The target is an AAA+ ATPase domain-containing protein from Bacilli.

Target sequence: MEYIFLSGIHGVGKSTLVTKLRKEIEIKSFSVSDLIRRAGNNINTTAKNVSGISRNQELWKNELNKIEQDGCILLLDGHFCLLDSNSNITMLPFSTFEGTNMLKIILMQNKPQVIRERLLKRDNNEYSIELLEEFQNSEIRQTIKYSEQRNIELFIYDETEPFQELINFVRS

Starting minibinder sequence: MRIDLEFDDDDLRGVTVAITFGDDPDDDPNDILAFVQVRLNGRRYARSIRVPSERELVAASREFAREARREDRRR

The predicted pose of the binder on its target:
Amino acid sequence: MEYIFLSGIHGVGKSTLVTKLRKEIEIKSFSVSDLIRRAGNNINTTAKNVSGISRNQELWKNELNKIEQDGCILLLDGHFCLLDSNSNITMLPFSTFEGTNMLKIILMQNKPQVIRERLLKRDNNEYSIELLEEFQNSEIRQTIKYSEQRNIELFIYDETEPFQELINFVRS
Amino acid sequence: MRIDLEFDDDDLRGVTVAITFGDDPDDDPNDILAFVQVRLNGRRYARSIRVPSERELVAASREFAREARREDRRR
């Protein structure tokens, strides 16, 4: 199952971007969290952590392969980095995406001030500008590294960029 | 971090270049990984560039911009 990966930290504006893309292109959009949740609905037992790799990270790939594209472009909303409860940034191993068919990557970025305002309004959470900058920079670095290592086409987008160029990238 | 460049070269008129760094400066100061986006005539050309210095990154980006101009002219 071929898909376009939409990378970017929470609060960057990924859902707004997907809404804009859907006005121009037939898109089915899912998050990795949605696929994990779908996998959990097929299991009646408590999920078990296994050594090395979370079981939920493998199960979502099975759900991904069950999706009927119906002529739509499949867009998968995800990330390469996580922010834990202690404000530590953790890199997902690149093997997390092994066995999937990631065709292209869109990396969405924004000014940390904009991200902070969105997170405050949406989630009522106050994050420091420094933390958000570090978190976004980590996501950017991992995205570029993954793209380079796997030879996957990358588009780095922010809301000041020409939207038509993103449309062309998605369709190409 | 992102840097926007426009080169003064006559053959690069109307070409804009955006460079986004993908390396950790604390890991290896002689290993710059950057993603370079070149825009001209409403088209975008992009690649990853890995070089040991900023001087070499600018030089490689300039050469990539020339490659993109040549590619664009063939269309």
């Amino acid at each position: 199952m071929e898909y376009i990966f939409l990378s970017g930290i929470h609060g960057v504006g990924k859902s707004t971007l997907v809404t804009k893309l859907r006005k121009e292109i037939e898109i089915k959009s899912f998050s990795v969290s949605d696929l994990i949740r779908r996998a959990g609905n097929n299991i009646n037992t408590t999920a078990k952590n296994v050594s090395g790799i979370s079981r939920n990270q493998e199960l979502w790939k099975n759900e991904l392969n069950k999706i009927e594209q119906d002529g739509c472009i499949l867009l998968l909303d995800g990330h390469f980095c996580l922010l834990d409860s202690n404000s530590n940034i953790t890199m997902l191993p690149f093997s997390t995406f092994e066995g999937t068919n990631m065709l292209k990557i869109i990396l969405m970025q924004n000014k940390p001030q904009v991200i902070r305002e969105r997170l405050l309004k949406r989630d009522n959470n106050e994050y420091s500008i420094e933390l958000l900058e570090e978190f976004q920079n980590s996501e950017i670095r991992q995205t570029i590294k993954y793209s380079e290592q796997r030879n996957i086409e990358l588009f780095i987008y922010d809301e000041t960029e020409p939207f038509q160029e993103l449309i062309n990238f998605v369709r190409s | 971090m992102r840097i926007d460049l426009e080169f003064d070269d006559d053959d690069l008129r109307g070409v804009t270049v955006a460079i986004t760094f993908g390396d950790d400066p604390d890991d290896d100061p002689n290993d710059i990984l950057a993603f370079v986006q070149v825009r001209l005539n409403g088209r975008r050309y992009a690649r990853s560039i890995r070089v040991p210095s900023e001087r070499e990154l600018v030089a490689a980006s300039r050469e990539f911009a020339r490659e993109a101009r040549r590619e664009d002219r063939r269309r």

All structures and binding effects here are computed rather than measured, so read each as a prediction.

## Trial 1: Phe21Trp

The predicted interaction between the target and the Phe21Trp variant benefits. On binder strand 2, Phe21 grazes target Ile140, Arg141 and Ile144, while Trp21 lies just as lightly against Asn137, Ile140 and Ile144. Binder Asp24 gains packing on target Arg141, and binder Ser48 loses its packing on target Glu148. The larger ring may help by adjusting how its neighbours sit. This variant becomes the parent, the best design so far.

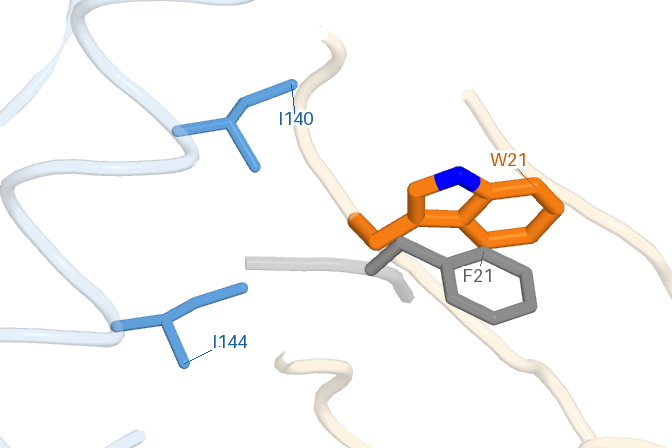
Phe21Trp beside target Ile140 and Ile144, with the old side chain gray, the new one orange and target residues blue. Here and below, any dashes link polar atoms that lie close in one sampled model; some don't hold up in repeat predictions, and the text doesn't count them.

## Trial 2: Gln37Val

The model suggests that Gln37Val leaves affinity for the target lower than before. Gln37, on binder strand 3, packs against target Ile156 and hydrogen-bonds to its backbone. Valine is shorter, has no polar group and makes no lasting target contact, which probably explains the loss. The parent keeps Gln37.

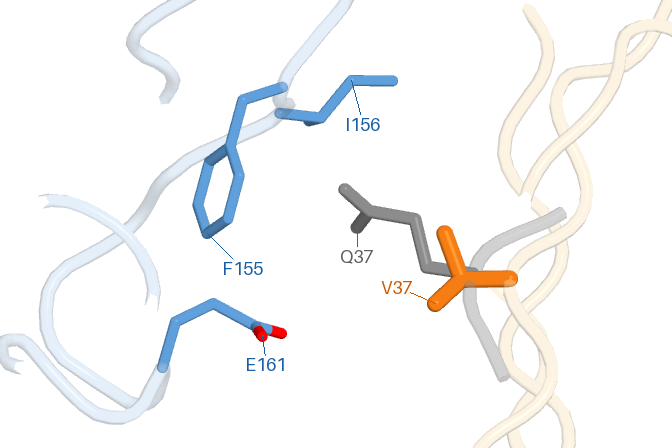
Gln37Val with target Phe155, Ile156 and Glu161.

## Trial 3: Asp23Val + Val51Ala

In the Asp23Val + Val51Ala variant, predicted recognition of the target is improved over the parent. Binder loop residue 23 trades a backbone hydrogen bond to target Arg141 for light contact with Asn137 and Arg141. Position 51, on strand 4, has no persistent target contact in either form. Binder Ser48 regains target Glu148, while binder Met1 and Thr20 lose contacts with target Asn137 and Ile140, respectively. These shifts do not clearly explain the gain, and neither replacement can be credited alone. Both carry forward.

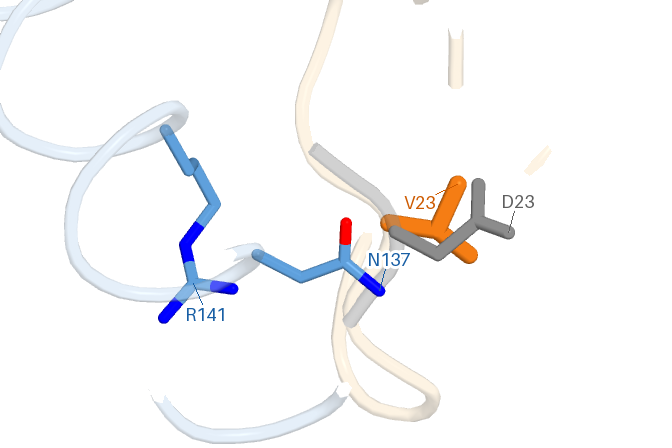
Asp23Val with target Asn137 and Arg141.

## Trial 4: Arg44Ile + Ser48Arg

Modelled binding to the target under Arg44Ile + Ser48Arg is roughly preserved. Both positions lie on binder strand 4. Ile44 loses arginine's hydrogen bond to the target Leu154 backbone, but still rests on Phe155 and adds Glu165. Arg48 keeps serine's packing on target Glu148 and adds hydrogen bonds to Ser147, Asn151 and the Ile152 backbone. Binder Arg2 loses its salt bridge to target Asp158. Gains and losses may cancel, and neither replacement is kept.

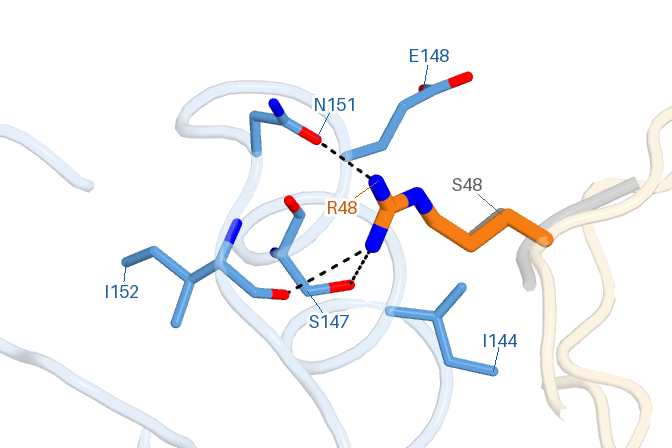
Ser48Arg with target Ile144, Ser147, Glu148, Asn151 and Ile152.

## Trial 5: Gln37Ile

With Gln37Ile, the computed interaction with the target suffers. Glutamine's packing and hydrogen bond at target Ile156 disappear, and isoleucine finds no stable partner. Binder Asp24 also loses its packing and salt bridge with target Arg141. As with valine, a branched hydrocarbon seems a poor substitute for an amide that can bond to the target backbone. The parent stands.

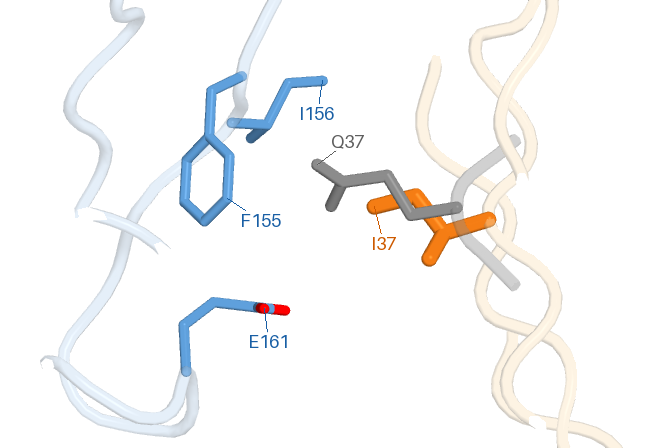
Gln37Ile with target Phe155, Ile156 and Glu161.

## Trial 6: Phe35Leu

The model suggests that Phe35Leu leaves affinity about where it was. Phe35, on binder strand 3, covers a hydrophobic patch formed by target Ile144, Leu154 and Ile156. Leucine reaches the same residues, so the patch does not appear to need an aromatic ring. The parent retains Phe35.

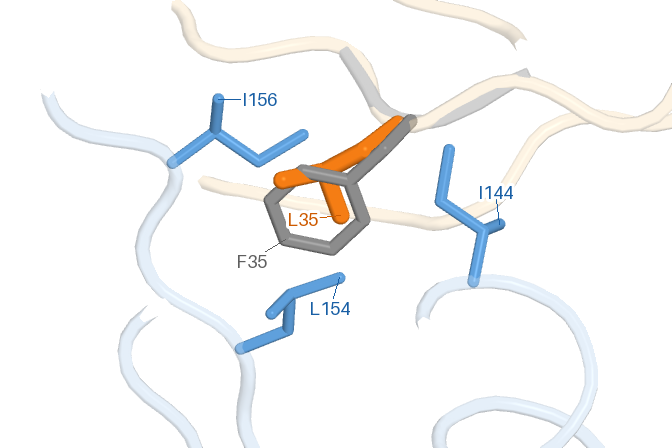
Phe35Leu with target Ile144, Leu154 and Ile156.

## Trial 7: Ala34Leu

In the Ala34Leu variant, predicted recognition of the target is far poorer than in the parent. Binder Ala34 brushes target Ile144, whereas leucine holds no target contact, and binder Asp24 loses its salt bridge to target Arg141. Side chains alternate faces along a strand, and both neighbours on strand 3 face the target, so leucine may crowd the binder's own interior. Ala34 stays.

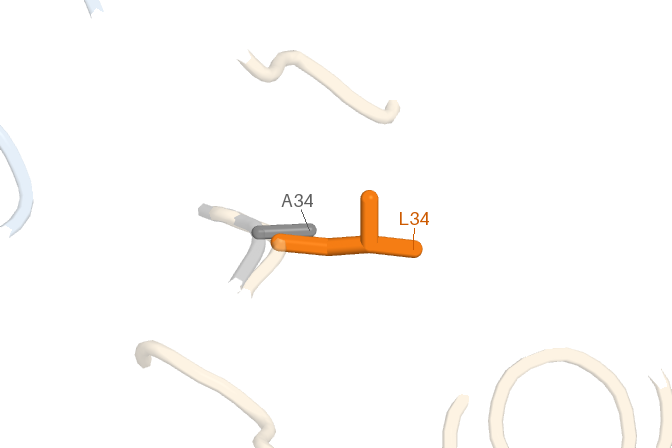
Ala34Leu, with no target residue near enough to draw.

## Trial 8: Phe35Val + Arg44Tyr

Binding under Phe35Val + Arg44Tyr is predicted to be severely impaired. Binder Val35 keeps target Ile144 and Ile156 but no longer reaches Leu154. Tyr44, like arginine, bonds to the target Leu154 backbone and lies against Phe155. Binder Leu33 loses its packing on target Lys145. An underfilled hydrophobic patch is a plausible cause, though the pairing leaves either replacement open to blame. Both are dropped.

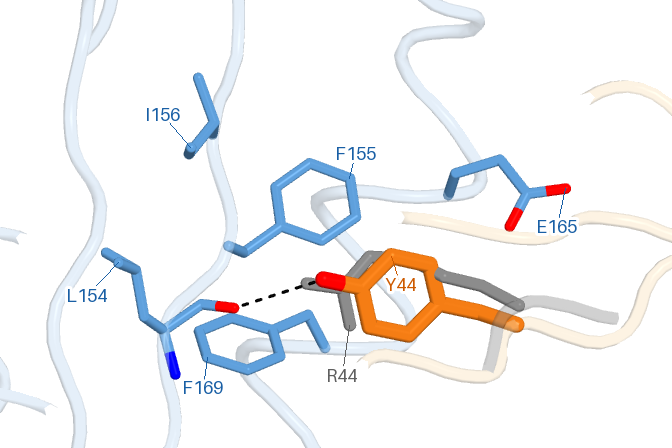
Arg44Tyr with target Leu154, Phe155, Ile156, Glu165 and Phe169.

## Trial 9: Arg50Tyr

The modelled interaction between the target and the Arg50Tyr variant suffers greatly. Arg50, on binder strand 4, forms a salt bridge with target Glu148, which neutral tyrosine cannot reproduce. That charge pair may help anchor the binder, but the variant cannot be placed reliably on the target, so its contacts are unknown. The parent keeps Arg50.

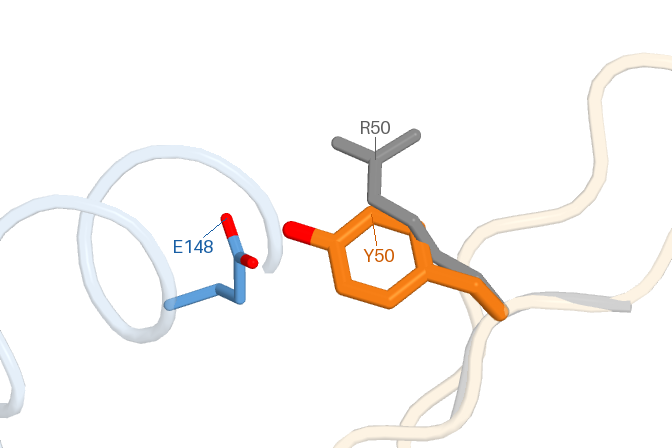
Arg50Tyr near target Glu148, with the variant laid onto the parent's pose.

## Trial 10: Val23Glu

Val23Glu leaves expected affinity for the target essentially where it was. In the binder loop, Val23 skims target Asn137 and Arg141, while glutamate only brushes Asn137. The new charge forms no salt bridge with Arg141, and such marginal contact fits the lack of effect. Val23 remains.

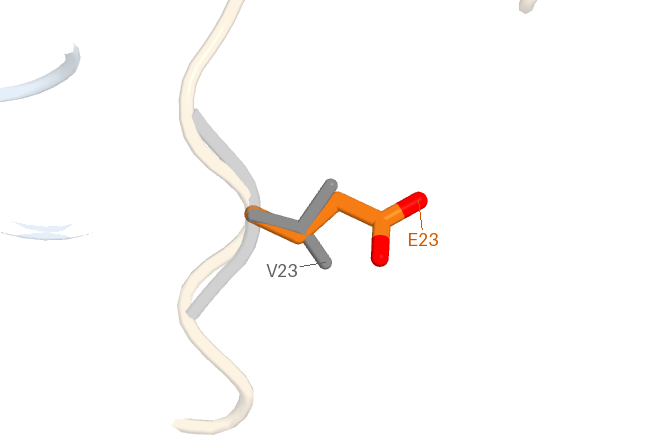
Val23Glu, with no target residue close enough to show.

## Trial 11: Ser48Gly

In the Ser48Gly variant, computed recognition of the target is poorer than in the parent. Binder Ser48 sits against target Glu148, which glycine, lacking a side chain, hardly reaches. Glycine also tends to destabilize strands, so both lost packing and added flexibility may contribute. The replacement is discarded.

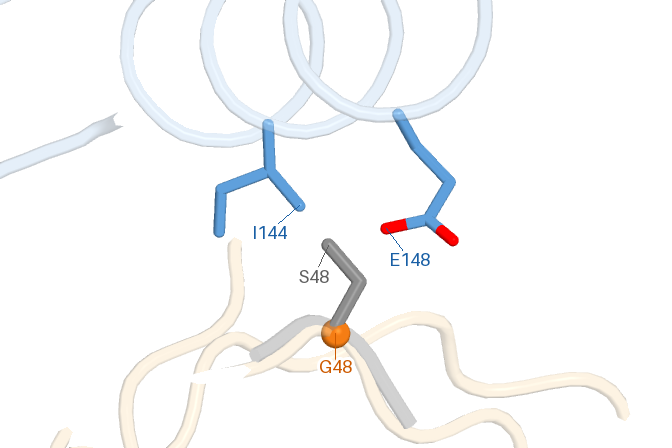
Ser48Gly with target Ile144 and Glu148.

## Trial 12: Asp27Tyr

Predicted binding to the target under Asp27Tyr is largely preserved. Asp27, in a binder loop, leans on target Arg141, whereas tyrosine makes no consistent target contact. That packing therefore seems dispensable. The parent is unchanged.

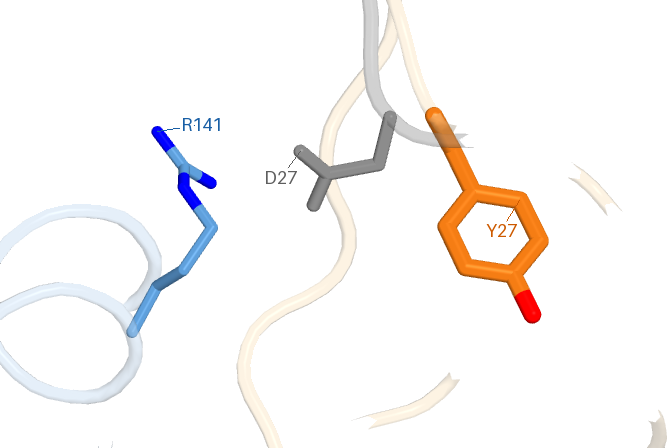
Asp27Tyr with target Arg141.

## Trial 13: Gly22Met + Ser48Asp

With Gly22Met + Ser48Asp, the predicted interaction suffers badly. In the parent, loop residue Gly22 grazes target Asn137, Ile140 and Arg141, and binder Ser48 meets target Glu148. The variant adopts a different pose, where binder Met22 contacts target Arg22 and Ser29, and binder Asp48 forms a salt bridge with that arginine. Added bulk in the loop or repulsion from target Glu148 could disfavor the original site, but the two cannot be separated here. Neither replacement carries forward.

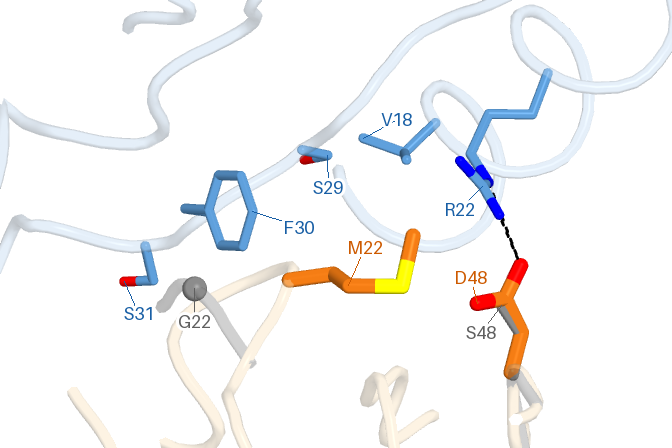
Gly22Met + Ser48Asp with target Val18, Arg22, Ser29, Phe30 and Ser31, the parent laid onto the new pose.

## Trial 14: Val23Met + Asp27Glu

The model suggests that Val23Met + Asp27Glu leaves affinity much as before. Binder Met23 keeps valine's faint contact with target Asn137 but not with Arg141. Binder position 27 goes from packing against target Arg141 to forming salt bridges with Arg141 and Lys145. Charge pairs on a loop may earn little because water competes for them, or the replacements may offset each other. Neither is kept.

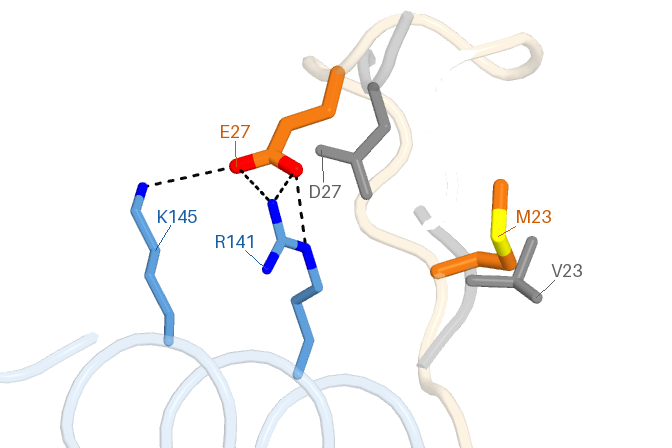
Val23Met + Asp27Glu with target Arg141 and Lys145.

## Trial 15: Phe35Lys

In the Phe35Lys variant, modelled recognition of the target is much poorer than in the parent. Lysine touches target Ile144, Leu154 and Ile156, as phenylalanine does, but placing a charge on this hydrophobic patch is probably costly. Binder Met1 and Thr20 regain contacts, while Asp24 loses its salt bridge to target Arg141 and binder Leu33 comes off target Lys145. The parent keeps Phe35.

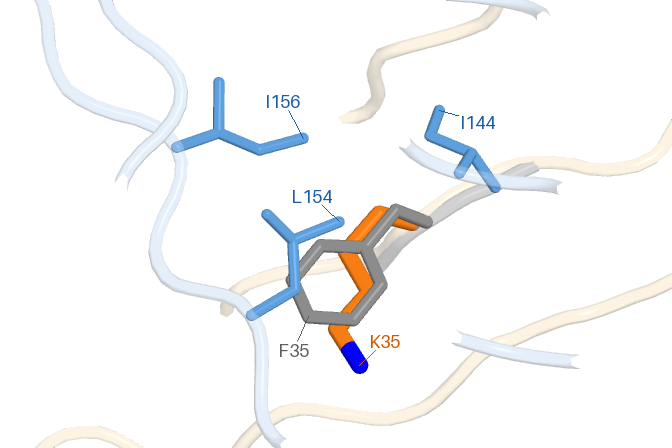
Phe35Lys with target Ile144, Leu154 and Ile156.

## Trial 16: Gln37Phe

Computed binding to the target under Gln37Phe is strongly impaired. The ring loses glutamine's hydrogen bond and packing at target Ile156 and settles on nothing else. Binder Arg44 also loses its bond to the target Leu154 backbone, and binder Asp24 lets go of target Arg141. A bulky nonpolar group here seems to disturb the fit along the target strand. Gln37 stays.

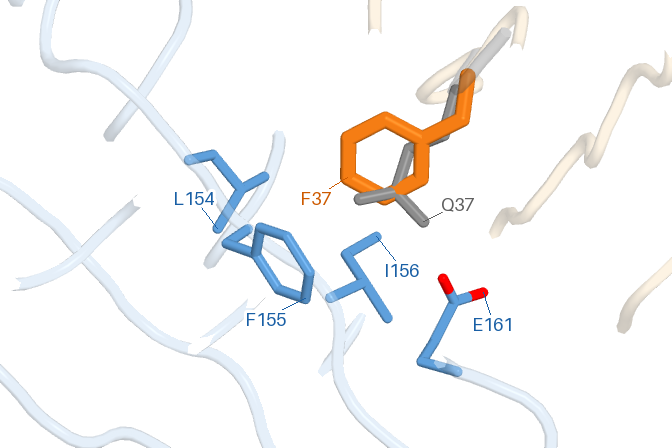
Gln37Phe with target Leu154, Phe155, Ile156 and Glu161.

## Trial 17: Asp9Glu

The predicted interaction between the target and the Asp9Glu variant benefits. The replacement lengthens a binder loop side chain while keeping its charge. Neither residue holds a contact with the target, so the contacts do not explain the gain. Glu9 is carried forward.

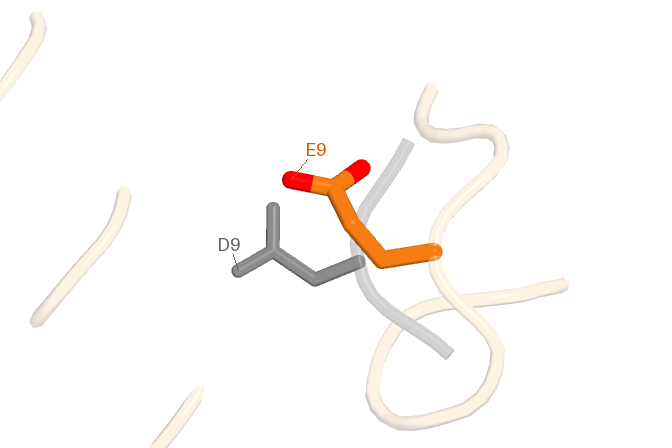
Asp9Glu, with no target residue within drawing range.

## Overall best design

The best design carries Asp9Glu + Phe21Trp + Asp23Val + Val51Ala. It is predicted to bind far better than the starting design, and its interface is modelled with confidence.

Final sequence: MRIDLEFDEDDLRGVTVAITWGVDPDDDPNDILAFVQVRLNGRRYARSIRAPSERELVAASREFAREARREDRRR

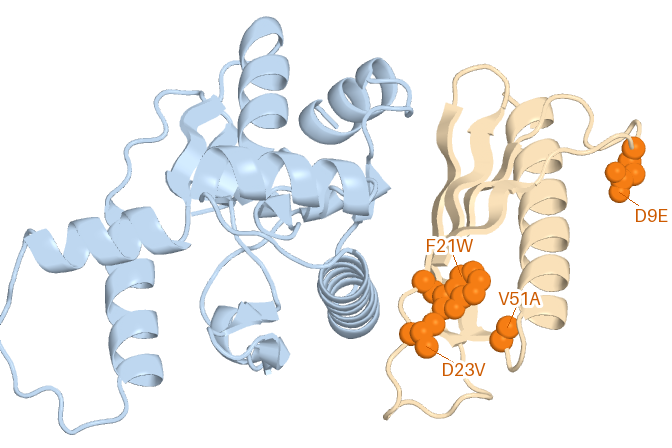
The whole final complex, with the target pale blue, the binder pale orange and side chains that differ from the start as orange spheres.

## What this target wants from a binder

The predictions favor a binder sheet laid across the target's Asn137 to Glu148 helix and Leu154 to Ile156 strand. Binder position 35 needs a sizeable hydrophobic side chain, phenylalanine or leucine, on target Ile144, Leu154 and Ile156. Position 37 favors glutamine, which bonds to the target Ile156 backbone. Facing target Glu148, the binder does better with arginine than tyrosine at 50, and with serine than glycine at 48. Tryptophan is preferred to phenylalanine at 21.

Binder Thr20 and Leu33 add packing, and Arg44 bonds to the target Leu154 backbone. Salt bridges join binder Arg2 to target Asp158 and Glu161, binder Arg39 to target Glu161 and Glu165, and binder Asp24 and Asp27 to target Arg141. Of these supporting residues, only Asp27 is replaced on its own, and like position 23 it tolerates change.

The predictions argue against nonpolar residues at binder position 37, lysine at 35 and added bulk at 34. Phe35Val + Arg44Tyr and Gly22Met + Ser48Asp are also best avoided. Extra polar contacts do not by themselves ensure better predicted binding, so the priority is to keep the hydrophobic patch covered and the bonds from binder Gln37 and Arg50 intact.